Researcher: The target is a DUF2809 domain-containing protein: MNRDPFLHLLLSRRWWTYSPRTATWIEHATHGFNLFEGAAWTVFAGLVLARFIRHRRSWIEVPYALAFFTFGLTDFREAYALDSWLIVLKAINLVALFGLRGYVIRRCYPESRLF

The starting design is an antibody Fv: VH: QVQLQESGAGLVKPSETLSLTCGVAGGSIRGYILSWIRQPPGKGLEWIGEINPRGTTYYNPSLKSRVTISVDTSKSQFSLKLSSVTAADTAVYYCARGDVYYPYEDYELYWGQGTLVTVSS VL: DIQMTQSPSILSASVGDRVTITCRASQSVYYNFAWYQQKPGKAPTLVIYDADYLASGVPSRFSGTESGTEFTLTISSLQPDDFATYYCQQLRGDHVTFGQGTKLEIK

The two are predicted to dock like this:
């Protein structure tokens, strides 16, 4: 059993689960917002991939699209349950998104403002 | 330590009302989900209903017309009334107190020991 | 109402075996799902809550998984204390329902 308090806090603790029976209106709103965000990130993943297919500026655009998609998946998961490992994964994914965004805008699409 | 104890008549005549009370010792009933569950001898668990901290009741649809769950916070007790009983209502009756859960690893759920209620003439 | 179909009804196994009990929900219940253990003459005890989260004090040989509408309880190496009846439970809708139970017996 992985019950070391520090490792548990960092990796395995469940912070929140969406329970429609007992949810407050704020929890209902949080659920809906995560679903919306997940969908939005997925749309952006598709847009990045479509841009790559059309222009073929760099193979790095594929990991960039994937990073949008995986972040969307983390939001869809978060809509139902939030764990410490998910928070860590989202943070890593976000760092990767910012790094890849900087490269893609600077080197591939210097006039892009959003992604 | 939180302990739940069911009490009430163990023998109830057909067509009468089954009435049970769950006393909670060593803790509060305020702010918790308070539930009743039953188990006919040799059979599975059947949820009867619950009352949440806001006072909203939810009942098993098959029992809804006959069941009432109520709370007495001053006595740290909650109760079950099941009207118009038949032999099919013979079961072990459990009360339970559960956290209104917001991602705690220390989710706490306490059950009473259960009390057999027999419906017989 | 959300119906829970639990299988098998009876499972015979030996100490040390890996056993799996399955419960299927008639519609999605997401993480609003639990597993209980009950020994004869005693109240049920919580094993898994939130579909796959181990309850406090439960041995790590117990685990839960979720896949769509299918939920599993797995005991990785069966111990003598694990012979009991197991019930699944959904808590998604206004009405809580239990599976019919699985009796885990010594082979």
């Amino acid at each position: 059993m992985n019950r070391d308090p520090f490792l548990h806090l960092l990796l395995s603790r469940r912070w929140w689960t969406y329970s429609p029976r007992t949810a407050t209106w704020i929890e209902h709103a949080t659920h809906g917002f995560n679903l919306f965000e997940g969908a939005a990130w997925t749309v952006f993943a598709g847009l990045v991939l479509a841009r790559f297919i059309r222009h073929r500026r760099s193979w790095i655009e594929v990991p960039y699209a994937l990073a949008f998609f995986t972040f969307g998946l983390t939001d869809f998961r978060e809509a139902y349950a939030l764990d410490s490992w998910l928070i860590v994964l989202k943070a890593i994914n976000l760092v990767a998104l910012f790094g890849l965004r900087g490269y893609v805008i600077r080197r591939c699409y210097p006039e892009s403002r959003l992604f | 330590q939180v302990q739940l104890q069911e009490s009430g008549a163990g023998l109830v005549k057909p067509s009468e009302t089954l009435s049970l009370t769950c006393g909670v010792a060593g803790g509060s009933i305020r702010g918790y989900i308070l539930s009743w569950i039953r188990q006919p001898p040799g059979k599975g668990l059947e949820w009867i209903g619950e009352i949440n901290p806001r006072g909203t009741t939810y009942y098993n649809p098959s029992l809804k017309s006959r069941v009432t769950i109520s709370v007495d916070t001053s006595k740290s007790q909650f109760s079950l009334k099941l009207s118009s009983v038949t032999a099919a209502d013979t079961a072990v009756y459990y009360c339970a107190r559960g956290d209104v859960y917001y991602p705690y690893e220390d989710y706490e759920l306490y059950w009473g020991q259960g009390t057999l209620v027999t419906v017989s003439s | 109402d959300i119906q829970m179909t639990q299988s098998p009804s009876i499972l015979s196994a030996s100490v040390g075996d890996r056993v799996t009990i399955t419960c299927r929900a008639s519609q999605s219940v997401y993480y609003n799902f639990a597993w209980y253990q009950q020994k004869p003459g005693k109240a049920p005890t919580l094993v898994i809550y939130d579909a796959d989260y181990l309850a406090s004090g439960v041995p790590s040989r117990f685990s839960g998984t979720e896949s769509g509408t299918e939920f599993t309880l797995t005991i990785s190496s069966l111990q003598p204390d694990d012979f009991a009846t197991y019930y699944c439970q959904q808590l998604r809708g206004d009405h809580v329902t239990f599976g019919q139970g699985t009796k885990l017996e010594i082979k």

Where do they meet?

Modeller: Mainly along the target stretch from R13 to T22, mostly loop, and at nearby R77, Y80 and A81. All structures here are predicted, and binding outcomes are calculated from them, not measured. Numbering is sequential along each chain, and antibody residues are marked VH or VL.

VH E50 forms a salt bridge with target R21, and VH I33 rests against target T22. VL D52 pairs with target R14, VL D50 and N32 hydrogen-bond along target T17 to S19, and VL Y30 and Y31 lie against target Y80.

Researcher: What does VH Y101W do in CDR-H3?

Modeller: Predicted binding is much weaker. The tyrosine has no consistent target contact, and the mutant cannot be placed reliably. Tryptophan may be too bulky here, but the contacts don't explain the loss.

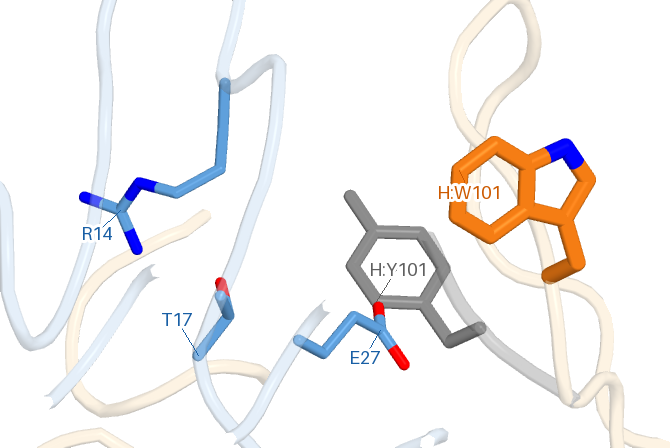
VH Y101W is overlaid on the earlier pose, with the old side chain gray, the new one orange, and target R14, T17 and E27 blue. These views use one predicted model apiece and draw its polar contacts as dashes; the text follows the consensus of the predictions, so the two can differ.

Researcher: And VL Y31P+N32S+D94R?

Modeller: The calculation strongly disfavors it. In CDR-L1, Y31 hydrogen-bonds to target R77 and packs against R77, Y80 and A81, while VL N32 bonds to target S19 and the Y18 backbone. VL D94, in CDR-L3, only grazes target R21. The mutant has no dependable pose. Proline removes the aromatic ring and serine shortens the polar reach, but no replacement can be blamed individually.

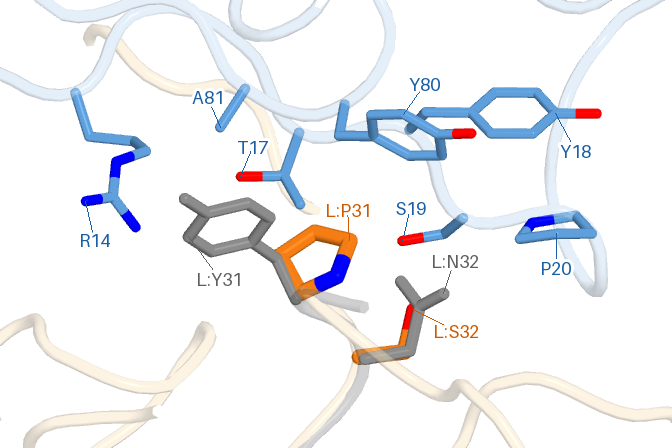
VL Y31P+N32S is overlaid on the earlier pose, near target Y18, S19, Y80 and A81.

Researcher: What about reversing a CDR-H2 charge with VH R54E?

Modeller: It ranks worse. The arginine only brushes target R21 and T22. An acid might seem suited to a neighboring arginine, but the mutant's placement is uncertain, and such light contact leaves the result unexplained.

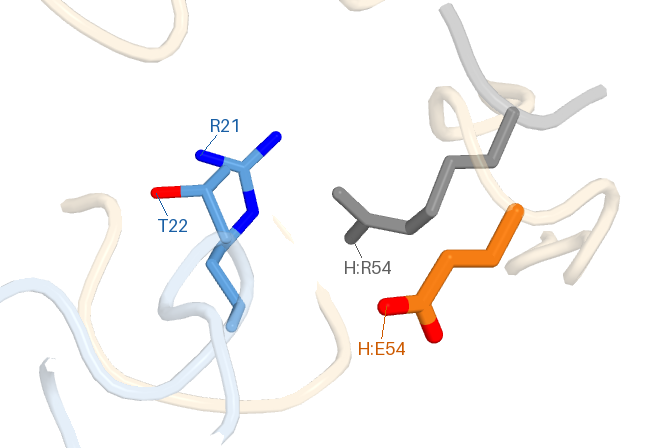
VH R54E is shown with target R21 and T22.

Researcher: How does VH Y102H+Y104E+E105L fare?

Modeller: Predicted affinity decreases. These CDR-H3 residues are peripheral in the starting design: VH Y102 skims target W15, VH E105 skims target R13, and VH Y104 has no regular partner. No reliable pose emerges. The loop's shape or charge pattern may suffer, though the three effects cannot be separated.

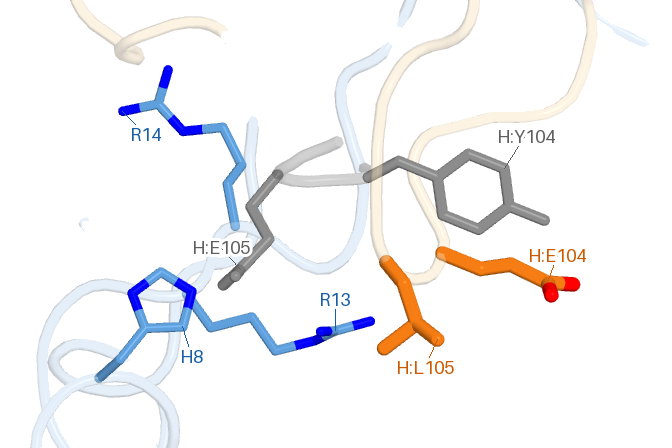
VH Y104E+E105L is shown with target H8, R13 and R14.

Researcher: What happens with VL Y53Q in CDR-L2?

Modeller: Predicted binding is stronger, and this mutant replaces the start as the working design. Tyrosine packs against target H8 and R14, hydrogen-bonding to H8 and the R14 backbone. Glutamine keeps only the R14 packing, while VH R54 gains a hydrogen bond to the target A23 backbone. A slimmer, flexible side chain may let the whole Fv settle better, despite the local losses.

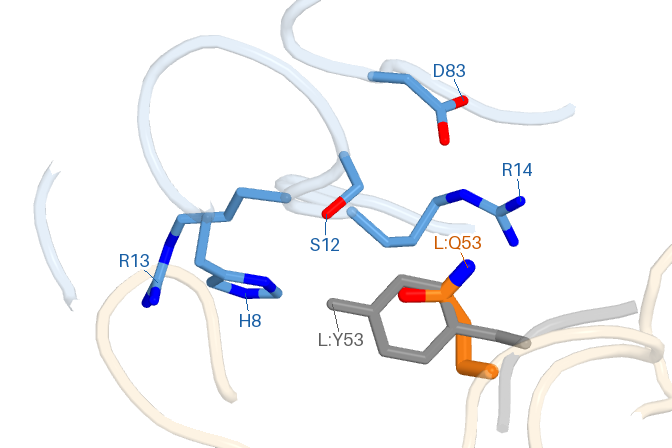
VL Y53Q is shown with target H8, S12, R13 and R14.

Researcher: And removing a hydroxyl with VL Y31F?

Modeller: Predicted affinity is essentially unchanged, so the working design keeps tyrosine. Phenylalanine loses the hydrogen bond to target R77 but still lies against R77, Y80 and A81, and also touches R14. This suggests that the ring matters more than its hydroxyl.

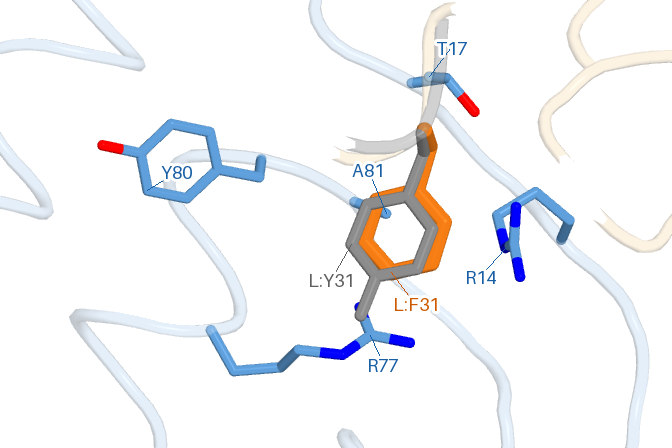
VL Y31F is shown with target R14, R77, Y80 and A81.

Researcher: What does VL R92Q do in CDR-L3?

Modeller: It ranks about level with the working design and is not kept. Both side chains rest against target P20. Their methylene groups can each meet a proline ring, so the positive charge appears dispensable.

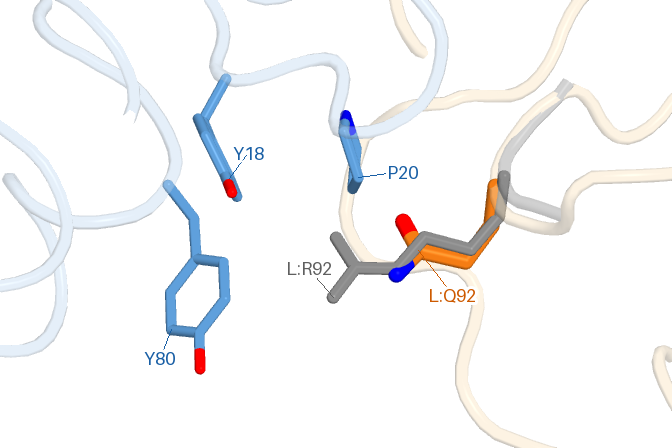
VL R92Q is shown with target Y18, P20 and Y80.

Researcher: How about VH Y102T?

Modeller: It is computed to be unfavorable. In the working design this tyrosine just reaches target R13, whereas threonine has no lasting contact. Elsewhere, VH Y58 gains packing against target R21, and VH Y101 gains packing and a hydrogen bond at target R14. Those gains don't explain the decline; perhaps the ring at VH 102 supports the shape of CDR-H3.

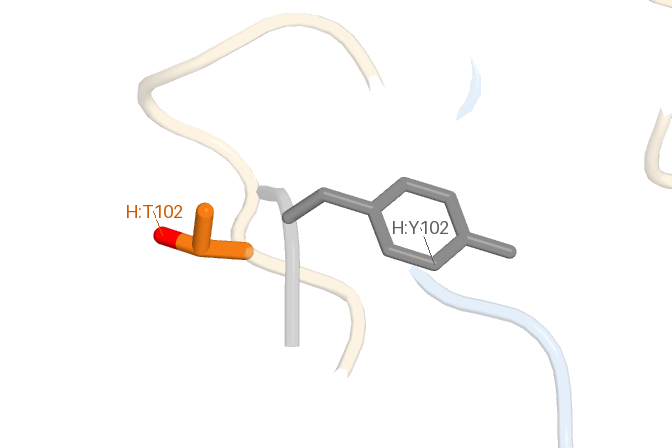
VH Y102T is shown with no target residue close enough to draw.

Researcher: And VL N32K?

Modeller: Predicted affinity decreases sharply. Asparagine's compact amide hydrogen-bonds to target S19 and the Y18 backbone, and with lysine the complex has no trustworthy pose. Lysine is longer, charged and unable to accept a hydrogen bond at its tip, so it probably fits poorly so near the target's main chain.

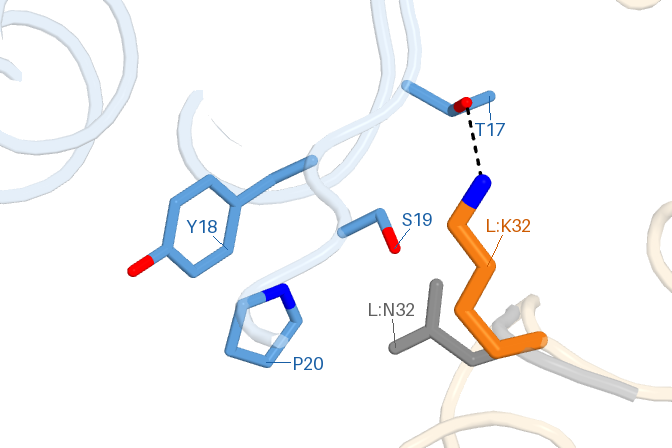
VL N32K is shown with target T17, Y18, S19 and P20.

Researcher: What comes of VH I33R+VL Y31R?

Modeller: It ranks far worse. The replacements remove the CDR-H1 isoleucine against target T22 and the ring against target R77, Y80 and A81, and no clear binding mode remains. Adding positive charge opposite an arginine-rich surface could be costly, but either replacement might dominate.

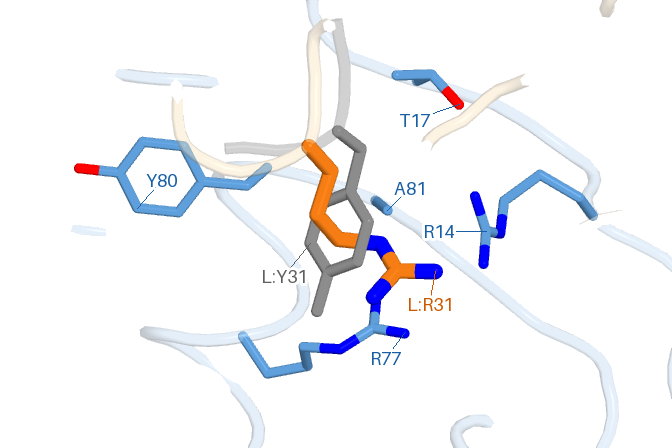
VL Y31R is overlaid on the earlier pose, near target R14, R77, Y80 and A81.

Researcher: And VL Y31T+L91E?

Modeller: Predicted binding is far weaker. VL L91, in CDR-L3, hydrogen-bonds to target R21 through its backbone, which an acidic side chain need not help. Threonine probably covers less of the patch around target Y80 than tyrosine does. With both changed and the pose unresolved, the cause stays uncertain.

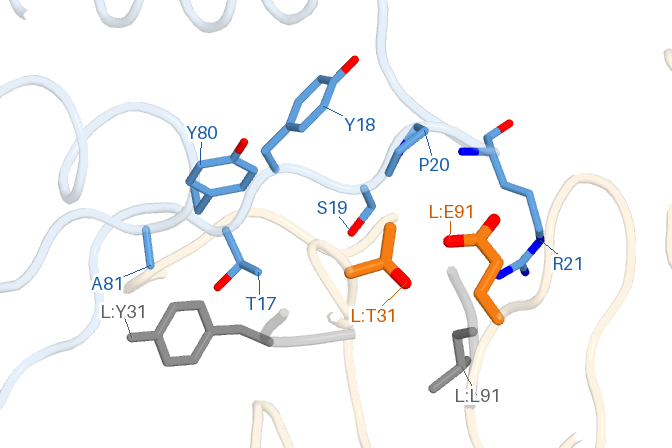
VL Y31T+L91E is overlaid on the earlier pose, near target P20, R21, Y80 and A81.

Researcher: What about VL L91G+H95N?

Modeller: The calculation favors it, and both replacements enter the working design. Glycine preserves the bond to target R21, which needs only the antibody's backbone. Neither residue at VL 95 holds a steady target contact. Meanwhile, VH N52 gains a hydrogen bond to the target R21 backbone, and VH Y58 packs against that arginine. A trimmer CDR-L3 may let it nestle between the chains, although neither replacement is isolated.

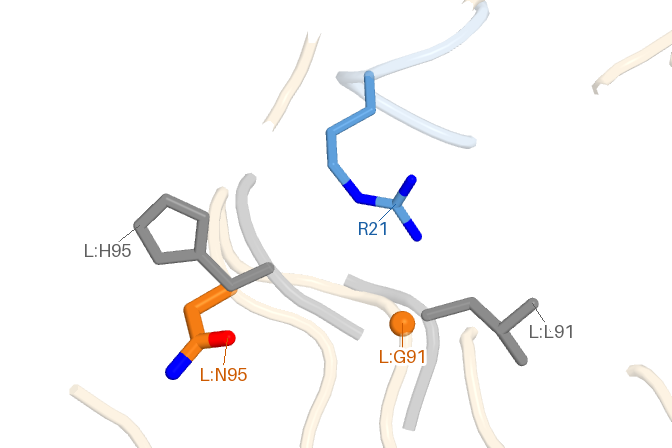
VL L91G+H95N is shown with target R21.

Researcher: How does VH P103S+VL Y31Q+VL N32I compare?

Modeller: It is computed to be highly unfavorable. In the working design, the backbone of VH P103 in CDR-H3 hydrogen-bonds to target R13. Serine may loosen that loop, glutamine lacks the ring that meets target Y80, and isoleucine's side chain cannot hydrogen-bond to target Y18 or S19. Any could contribute, and the mutant's pose is too uncertain to say more.

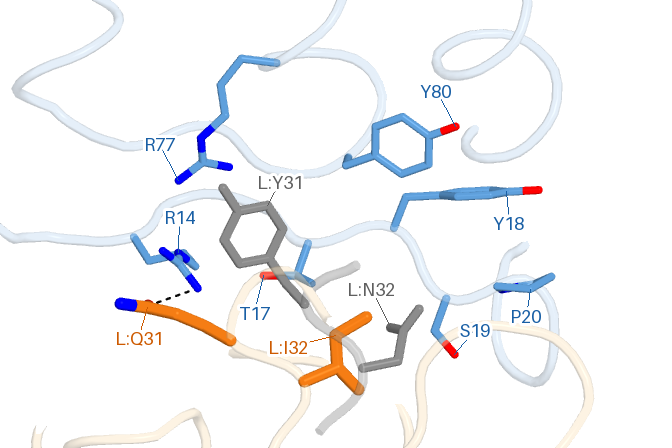
VL Y31Q+N32I is shown with target Y18, S19, R77 and Y80.

Researcher: And VL D50L in CDR-L2?

Modeller: Predicted affinity falls steeply. Aspartate sits against target T17 and hydrogen-bonds to it, while its backbone bonds to target R14. The leucine mutant finds no convincing placement. Its side chain cannot accept a hydrogen bond, so it likely leaves a polar partner unsatisfied, besides removing negative charge near target R14.

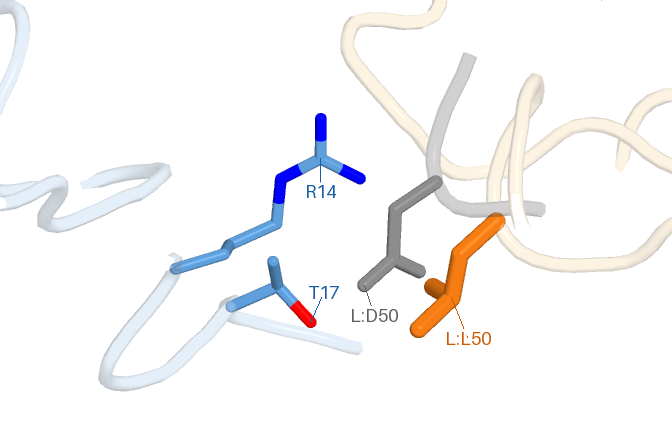
VL D50L is shown with target R14 and T17.

Researcher: What happens with VH I33L+VL Y31F+VL N95D?

Modeller: Predicted affinity increases, and the working design takes all three. Leucine meets target T22 as isoleucine does, and VH V100 now joins it. Phenylalanine gives up the hydrogen bond to target R77 but retains the packing on R77, Y80 and A81. VL 95 still has no steady contact, though aspartate may complement the site's positive charge from a distance. VL Y31F alone is neutral in an earlier background, which points tentatively to the other replacements or the combination.

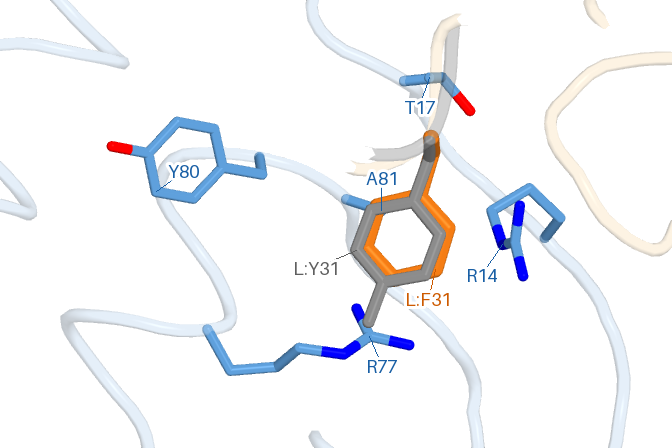
VL Y31F is shown with target R14, T17, R77, Y80 and A81.

Researcher: And VH Y58E in CDR-H2?

Modeller: It is heavily disfavored by the calculation. Tyrosine lies against target R21, whereas glutamate hardly reaches it. The VH N52 bond to the target R21 backbone and the VH V100 contact with target T22 also disappear, and a new backbone bond from VH Y104 to target R13 does not compensate. Already paired with VH E50, target R21 seems better served by an aromatic surface than by another acid.

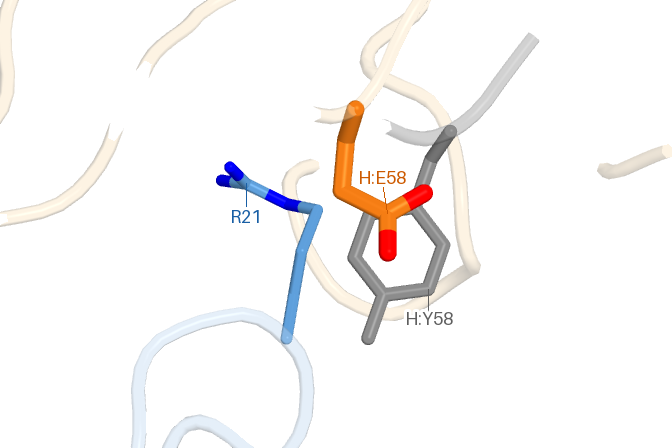
VH Y58E is shown with target R21.

Researcher: Which design ranks best overall?

Modeller: The one carrying VH I33L and VL Y31F+Y53Q+L91G+H95D. Its predicted binding is much stronger than the start's, and its interface is modelled with confidence: VH: QVQLQESGAGLVKPSETLSLTCGVAGGSIRGYLLSWIRQPPGKGLEWIGEINPRGTTYYNPSLKSRVTISVDTSKSQFSLKLSSVTAADTAVYYCARGDVYYPYEDYELYWGQGTLVTVSS VL: DIQMTQSPSILSASVGDRVTITCRASQSVYFNFAWYQQKPGKAPTLVIYDADQLASGVPSRFSGTESGTEFTLTISSLQPDDFATYYCQQGRGDDVTFGQGTKLEIK

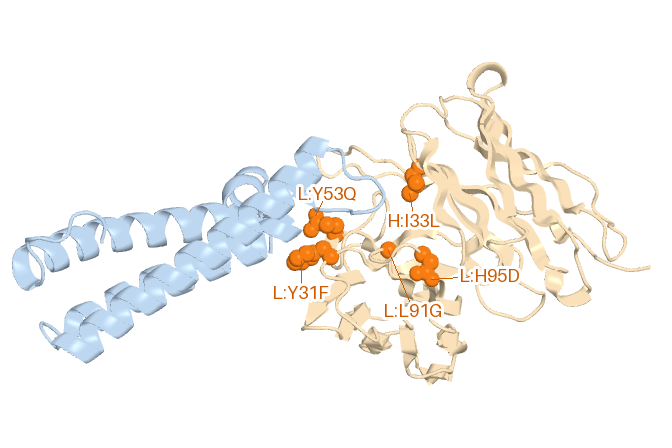
The final complex shows the target in pale blue and the binder in pale orange, with side chains that differ from the start as orange spheres.

Researcher: What does this target want from a binder?

Modeller: The predictions favor surrounding target R21 with an acid at VH 50, an amide at VH 52, a ring at VH 58 and backbone bonds from VL G91 and G93. Beside it, aliphatic VH L33 and V100 meet target T22, and VH R54 bonds to the target backbone at T22 and A23.

On the light chain, they favor rings at VL 30 and 31 against the target Y80 patch, with the hydroxyl at 31 optional, and short polar VL N32 and D50 at target Y18 and T17. Target R14 takes a salt bridge from VL D52 and packing from VL 53, where glutamine ranks above tyrosine. VH P103 and E105 cover the edge around target H8 and R13.

They disfavor lysine at VL 32, leucine at VL 50, glutamate at VH 54 or 58, tryptophan at VH 101 and threonine at VH 102. Every mutant lacking an aromatic ring at VL 31 also ranks far worse, though always alongside other replacements. Even at this arginine-rich site, predicted affinity appears to depend on shape and hydrogen-bond geometry that added negative charge cannot replace.